# Nanobody variants against a dodecin domain-containing protein

The target is a dodecin domain-containing protein from Gammaproteobacteria.

Target sequence: MMSVSSVSNVSAASPVSFQDALQKGYARASQTLRGIETIEIVAERANVEAGEVKEYVVDLKIVFTLEK

Starting nanobody, numbered sequentially: QVQLQESGGGLVQAGGSLRLSCAASGSGLYIIDMGWYRQAPGKEREFVAAITALGTIKYRDSVKGRFTISRDNAKNTVYLQMNSLKPEDTAVYYCAAFLLSGRRARYYWGQGTQVTVSS

In silico complex, binder last:
Amino acid sequence: MMSVSSVSNVSAASPVSFQDALQKGYARASQTLRGIETIEIVAERANVEAGEVKEYVVDLKIVFTLEK
Amino acid sequence: QVQLQESGGGLVQAGGSLRLSCAASGSGLYIIDMGWYRQAPGKEREFVAAITALGTIKYRDSVKGRFTISRDNAKNTVYLQMNSLKPEDTAVYYCAAFLLSGRRARYYWGQGTQVTVSS
């Protein structure tokens, strides 16, 4: 099997959840990338200020297929 | 363990209707997109319809106006209402979902349900 995949590394954030942050990152990537196969969460962090979570951040590895 | 369960296929006369259902099950799922593909014997699998978590809907041109996709997020279920069926709609219909399980989002596929439209 000789398919070629490429990787885009992005960070996305949401005030709601890590899953919502991933959703937002996926939606943005889909505007420019074709053939998205997988998204891996490489890291998660919550930014806290004055005892309150301000945002959930995910670092994403987006794997997509290049057409031959 | 993620599973997609299709139902609702069968034999119907041209001009008739069928409603397909697909339920996703598993622990810790976050469903991004759900949709339908189909494959007739000797042909490549082709896109039919999809609906995103944000409510964006896309259809293959040849089914627009005849097929309606909808989603019940509480049940993790997608539906395909197929009206005005034609013999060329005969195919195995596959449910597909792009979903996060654990640290990875990827596509999952159902086993397929046969739709046969007789003339």
């Amino acid at each position: 099997m000789m398919s070629v995949s490429s990787v885009s590394n992005v960070s996305a954030a949401s005030p709601v959840s890590f899953q919502d942050a991933l959703q937002k990152g996926y939606a943005r990537a889909s505007q420019t990338l074709r053939g998205i196969e997988t998204i891996e969460i490489v890291a998660e962090r919550a930014n806290v200020e004055a005892g309150e979570v301000k945002e959930y951040v995910v670092d994403l590895k987006i794997v997509f297929t290049l057409e031959k | 363990q993620v599973q997609l369960q299709e139902s609702g296929g069968g034999l119907v006369q041209a001009g008739g209707s069928l409603r397909l259902s697909c339920a996703a099950s598993g622990s810790g799922l976050y469903i991004i997109d759900m949709g339908w593909y189909r494959q007739a014997p000797g042909k490549e699998r082709e896109f039919v319809a999809a609906i995103t978590a944000l409510g964006t809907i896309k259809y293959r041109d040849s089914v627009k106006g005849r097929f309606t996709i909808s989603r019940d997020n509480a049940k993790n279920t997608v539906y395909l209402q197929m009206n005005s069926l034609k013999p060329e709609d005969t195919a195995v219909y596959y449910c597909a979902a792009f979903l996060l399980s654990g640290r990875r989002a990827r596509y999952y596929w159902g086993q397929g349900t046969q739709v046969t439209v007789s003339s």

All structures and mutation effects here are computed predictions, not measurements.

## CDR1 and CDR3 along the target's helix and strand

The first variant is Y30S+R103V. In the starting baseline, CDR1's Tyr30 rests on Gln19 of the target's helix, while CDR3's Arg103 packs against Ile41 of the target's strand and hydrogen-bonds to its backbone. For this variant, the predicted interface is far worse. It has no reliable placement on the target, and neither mutation can be blamed alone.

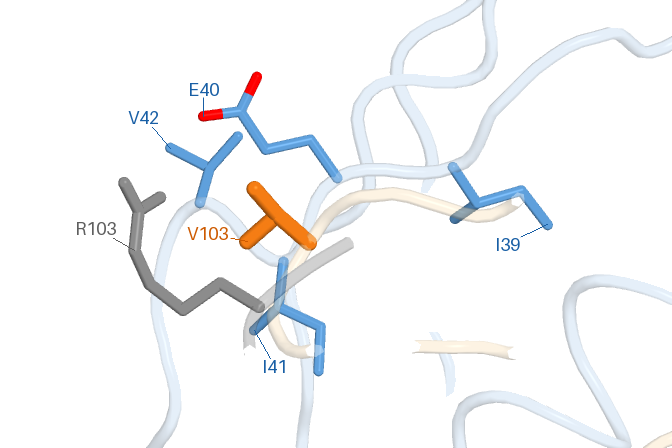
R103V overlaid on the baseline pose, with the old side chain gray, the new one orange, and target Ile39 to Val42 blue. Here and below, any dashes link polar atoms that lie close in one sampled model; a bond that most other predictions lack is treated as absent in the text.

Y107W replaces a CDR3 tyrosine that only grazes target Tyr26, Ile36 and Glu37. The variant is predicted to bind more strongly and becomes the baseline. Trp107 hydrogen-bonds to the backbone of Ile36 in a target loop, probably because its indole NH reaches a carbonyl that the tyrosine hydroxyl misses.

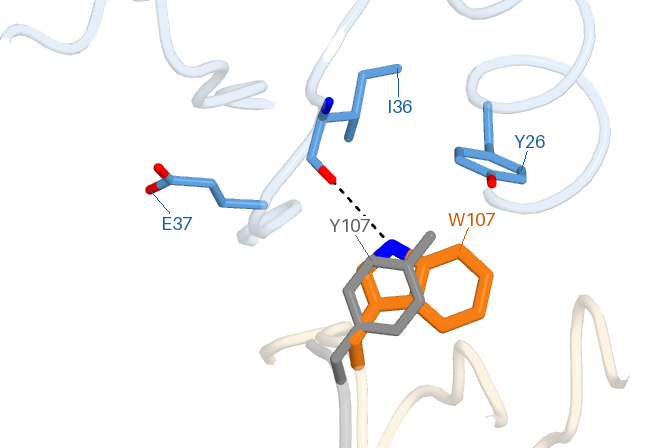
Y107W beside target Tyr26, Ile36 and Glu37.

I32Y changes a CDR1 isoleucine lying against target Tyr26. What it does is sharply reduce predicted binding. No dependable pose emerges, which may mean there is too little room for a ring against the helix.

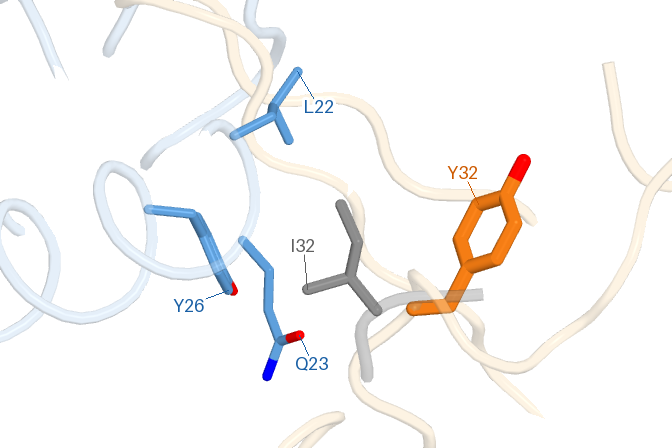
I32Y overlaid on the baseline pose, near target Leu22, Gln23 and Tyr26.

Y30M replaces a tyrosine that packs against target Gln19 and, in this baseline, hydrogen-bonds to target Gln23. Should the binder carry it, its affinity is expected to fall. Met30 touches target Gln19, Leu22 and Gln23, but this wider packing apparently does not make up for what the tyrosine supplies.

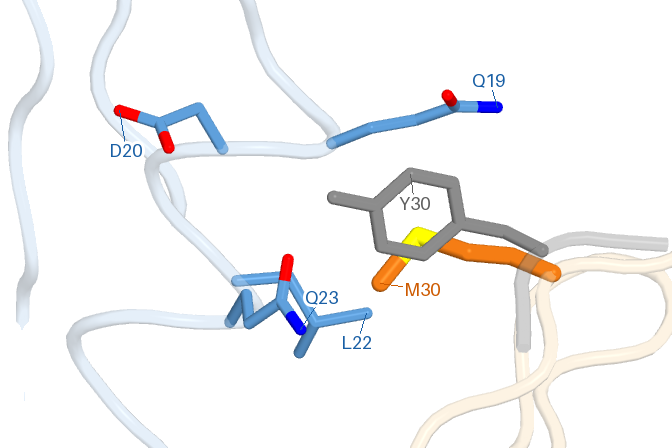
Y30M beside target Gln19, Leu22 and Gln23.

I32R+R106L alters the isoleucine on target Tyr26 and a CDR3 arginine that brushes target Glu37 and Thr38. The modelled interface is far worse, with no trustworthy pose. Burying a charge at binder position 32 is a plausible cause, though the pair does not isolate it.

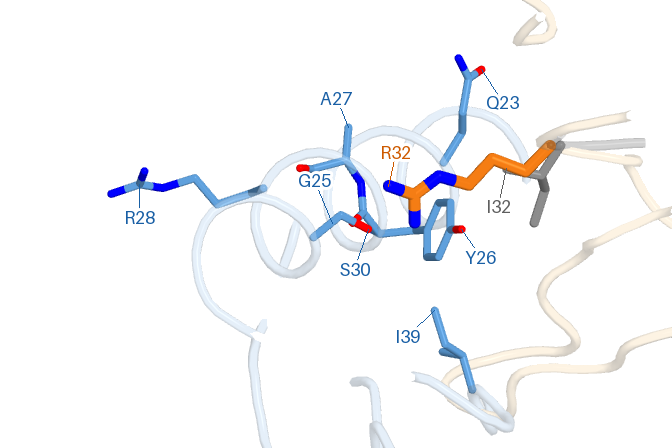
I32R overlaid on the baseline pose, near target Gln23, Tyr26 and Ile39.

## CDR3 where the target's loop meets its strand

W107F swaps the tryptophan bonded to the backbone of target Ile36. This variant is predicted to bind much less strongly. Phe107 merely skims target Ile36 and Glu37 and has no side-chain donor, supporting the idea that the hydrogen bond matters more than simply having a ring.

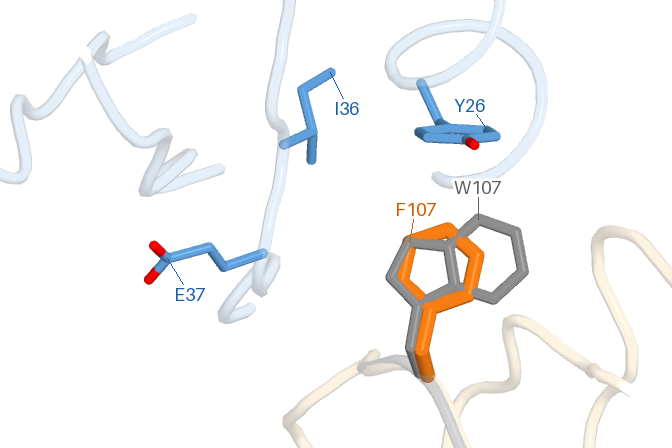
W107F beside target Tyr26, Ile36 and Glu37.

R106L now comes alone, replacing the arginine at the fringe of target Glu37 and Thr38. Its effect is to reduce predicted binding. Leu106 makes the same faint contacts, so these do not explain the drop. Longer-range attraction to the target's glutamate may be lost.

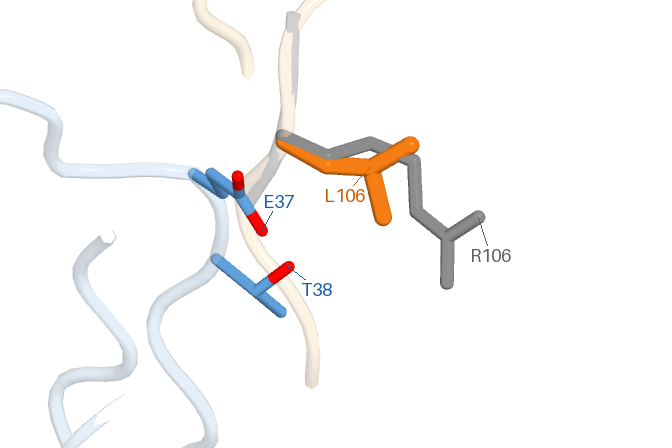
R106L beside target Glu37 and Thr38.

R106H puts histidine in place of the same lightly engaged arginine. With this mutation, computed affinity falls. His106 does settle against target Thr38, but it is mostly neutral, so positive charge may count for more here than packing.

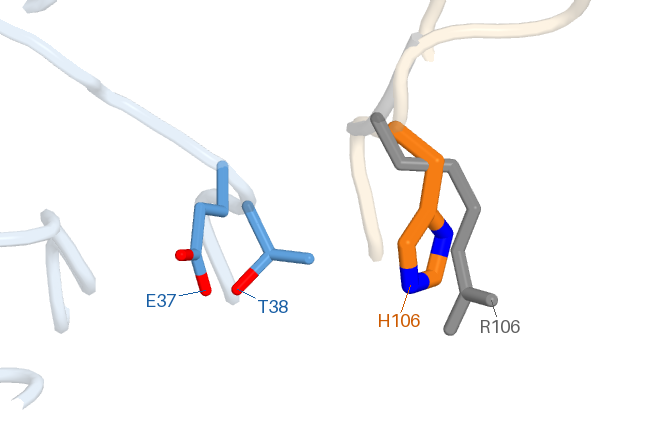
R106H beside target Glu37 and Thr38.

## The helix face and the backbone pairing

D33E lengthens a CDR1 aspartate that both packs against and hydrogen-bonds to target Tyr26. For this variant, the predicted interface is better, and D33E joins Y107W in the baseline. Glu33 keeps both interactions, the backbone of binder Ile32 gains a hydrogen bond to target Gln23, and binder Phe98 gains packing with target Ile36 and Thr38. The extra methylene may let the neighboring residues seat more closely.

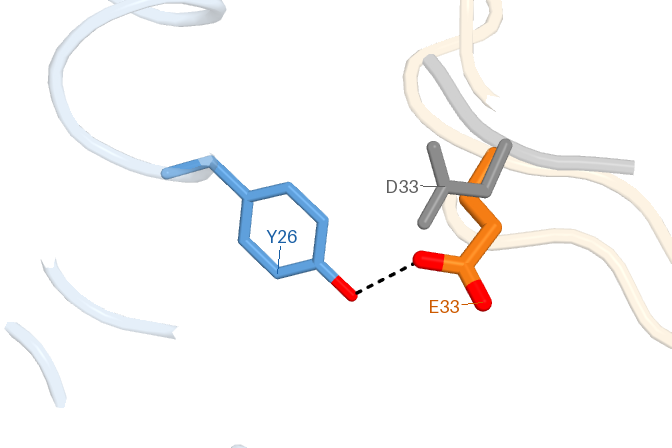
D33E beside target Tyr26.

I32Y+R103P changes both loops. Binder Ile32 contacts target Leu22, Gln23 and Tyr26, while binder Arg103 packs against target Ile41, bonds to the backbone there and at Val42, and forms a salt bridge with target Glu44. The variant is expected to bind far less strongly, and its placement is uncertain. I32Y is already damaging alone, and proline lacks the backbone NH often used in strand pairing.

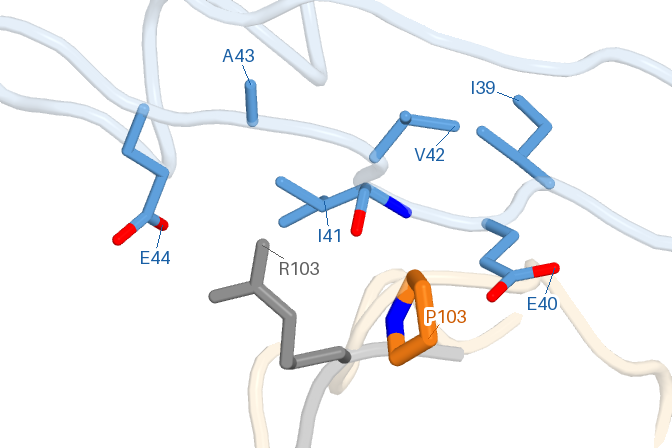
R103P overlaid on the baseline pose, along target Ile39 to Glu44.

Y30L+A105I replaces the tyrosine on target Gln19 and Gln23 and a CDR3 alanine whose backbone pairs with target Ile39. Together they reduce predicted binding. Leu30 retains only target Gln19, while Ile105 keeps the pairing and adds packing with target Leu22 and Ile39. Binder Leu54 gains target Lys24, but binder Leu100 loses target Leu22 and binder Ile32 loses its bond to target Gln23. Ile105 may displace its neighbors, though either mutation could be responsible.

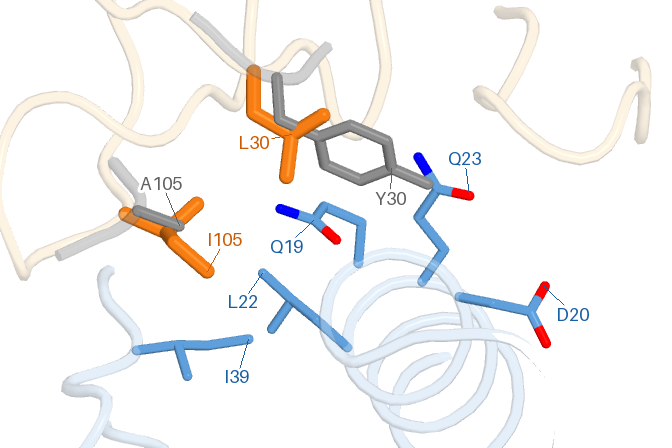
Y30L+A105I beside target Gln19, Leu22, Gln23 and Ile39.

I32H+R103Q replaces the isoleucine on target Leu22 and Tyr26 and the arginine engaging target Ile41, Val42 and Glu44. Should the binder carry both, its affinity is predicted to fall steeply. No clear pose results. A polar ring on a hydrophobic patch and the loss of a charge could each contribute.

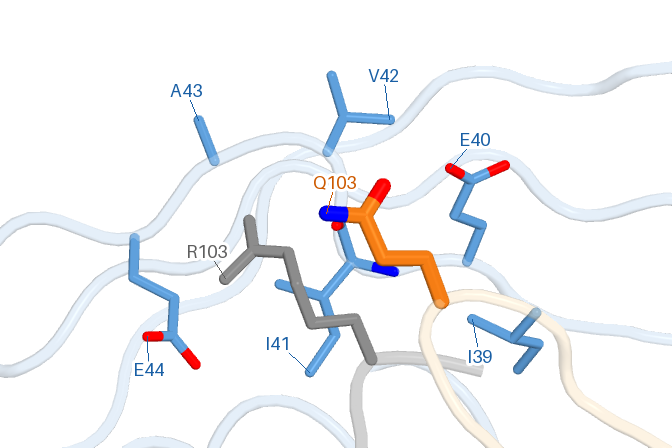
R103Q overlaid on the baseline pose, along target Ile39 to Glu44.

I32L+A105K changes that same helix-facing isoleucine and the alanine paired with target Ile39. The computed interface is far worse, leaving no reliable contacts to read. Leucine's different branching may fit poorly, or lysine may be unwelcome among the target's hydrophobic side chains.

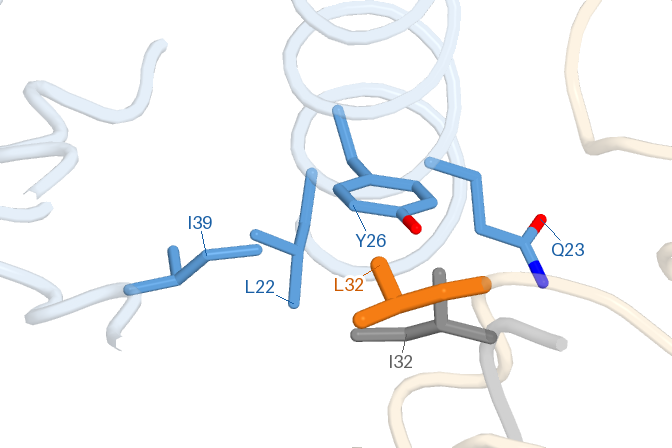
I32L beside target Leu22, Gln23, Tyr26 and Ile39.

E33F replaces the glutamate that lies against target Tyr26 and hydrogen-bonds to it. The variant is predicted to bind much more weakly. Phe33 hardly meets that tyrosine, and binder Phe98 loses target Ile36. The position appears to need an acceptor for the tyrosine hydroxyl, which either acidic residue provides.

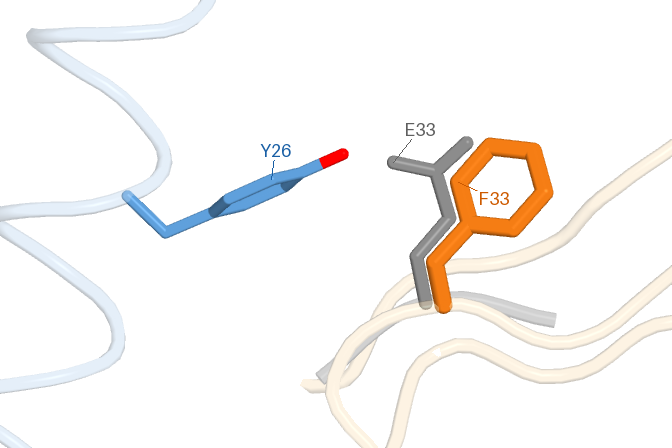
E33F beside target Tyr26.

## CDR3 around target Glu40

Y30T+R104I replaces the tyrosine on target Gln19 and Gln23 and a CDR3 arginine salt-bridged to target Glu40. What the pair does is boost predicted binding, and both mutations enter the baseline. Thr30 rests on target Gln19, Ile104 packs against target Thr38 and Glu40, and binder Arg103 takes over the salt bridge.

Some contacts go: binder Ile32's bond to target Gln23, binder Arg103's packing with target Ile41, and binder Trp107's with target Glu37. A beta-branched isoleucine may favor the extended backbone needed for strand pairing, but neither mutation can be credited alone.

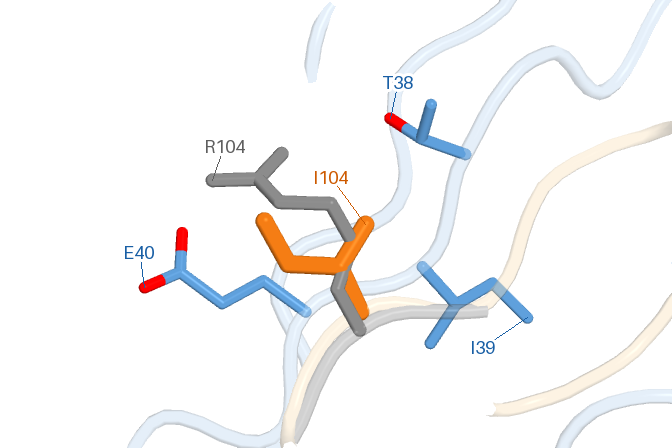
R104I beside target Thr38, Ile39 and Glu40.

R103I replaces the arginine that now bridges to target Glu40 and bonds to the backbone of target Ile41. With it, the binder's expected affinity falls sharply. Ile103 preserves only the backbone-to-backbone bond, suggesting that the arginine side chain's charge and hydrogen bonding are important.

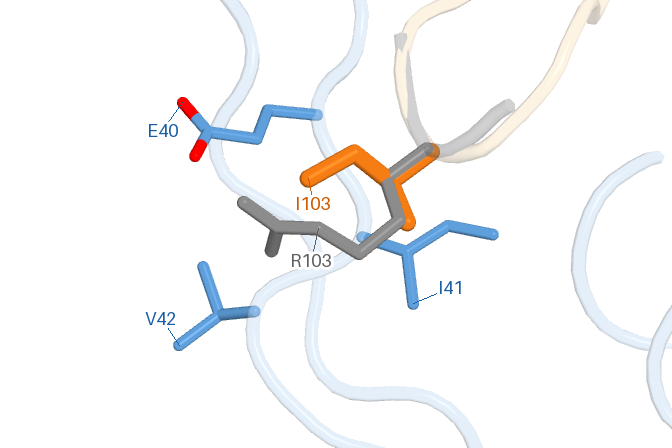
R103I beside target Glu40, Ile41 and Val42.

I104V shortens the isoleucine on target Thr38 and Glu40. For this variant, the predicted interface is about the same, and the baseline keeps Ile104. Val104 touches the same target residues, so the extra carbon seems to add little.

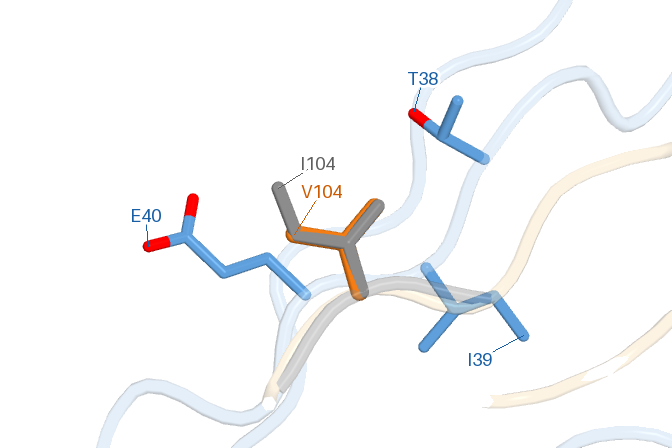
I104V beside target Thr38, Ile39 and Glu40.

## Around target Leu22 and Gln23

I31G+I32W changes binder Ile31, whose backbone bonds to target Gln23, and binder Ile32, which sits on target Leu22 and Tyr26. The variant is predicted to bind far less strongly and has no convincing pose. Glycine may loosen CDR1 and tryptophan may crowd the helix, but their effects cannot be separated.

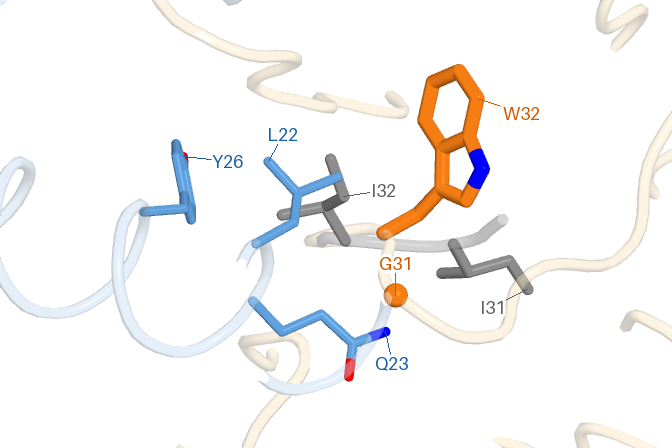
I31G+I32W overlaid on the baseline pose, near target Leu22, Gln23 and Tyr26.

I31N+L100F alters the isoleucine bonded to target Gln23 and a CDR3 leucine spanning target Leu22 and Ile41. Its effect is to greatly reduce modelled binding, and the placement is unresolved. Phenylalanine could be too bulky between helix and strand, or asparagine could reshape CDR1.

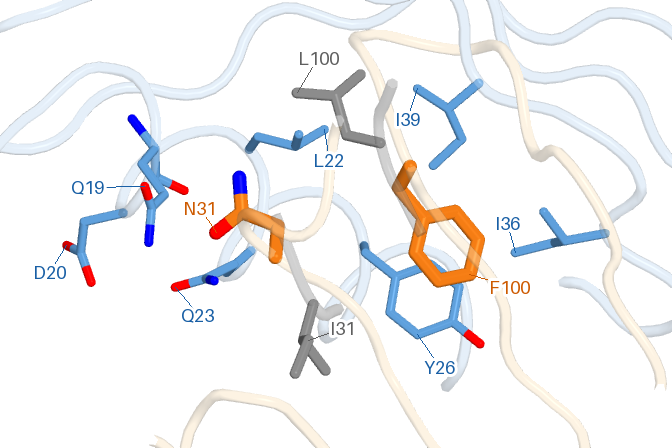
I31N+L100F overlaid on the baseline pose, near target Leu22, Gln23, Tyr26 and Ile39.

## The whole interface

The best design is Y30T+D33E+R104I+Y107W. It is predicted to bind far better than the start, with a confidently modelled interface.

Final sequence: QVQLQESGGGLVQAGGSLRLSCAASGSGLTIIEMGWYRQAPGKEREFVAAITALGTIKYRDSVKGRFTISRDNAKNTVYLQMNSLKPEDTAVYYCAAFLLSGRIARWYWGQGTQVTVSS

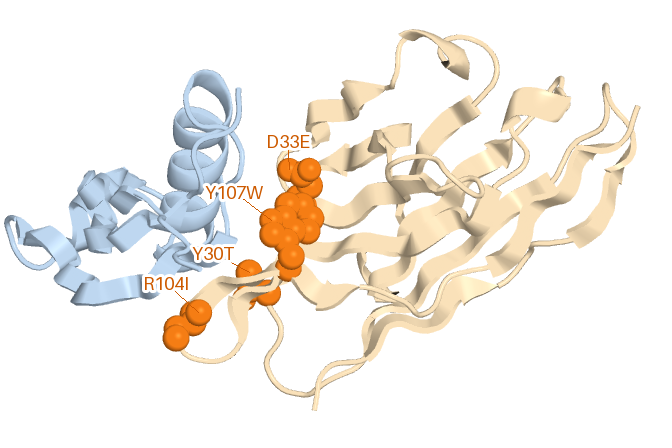
The final complex, with the target pale blue, the binder pale orange, and side chains that differ from the start as orange spheres.

Against the target's helix, the predictions favor a hydrogen-bond acceptor at binder position 33 for target Tyr26, with glutamate ahead of aspartate. They also favor keeping binder Ile32 on target Leu22 and Tyr26. Every variant replacing it fares far worse, although only tyrosine is tested alone. Binder Phe98 and Leu100 provide hydrophobic links between helix and strand, and CDR2's Ala53 and Leu54 cover target Gln23, but their individual contributions are not isolated.

Along the target's strand and adjoining loop, the predictions favor backbone pairing through binder positions 103 and 105, arginine at 103 and 106, isoleucine or valine at 104 (tested with Thr30), and tryptophan at 107 to bond to target Ile36. On the binder, they argue against bulky or polar residues at 32, phenylalanine at 33 or 107, losing the charge at 103 or 106 and, less certainly, replacing Ile31 or enlarging Leu100 or Ala105. Extra packing alone, as with binder Met30 or His106, is not enough to improve predicted binding.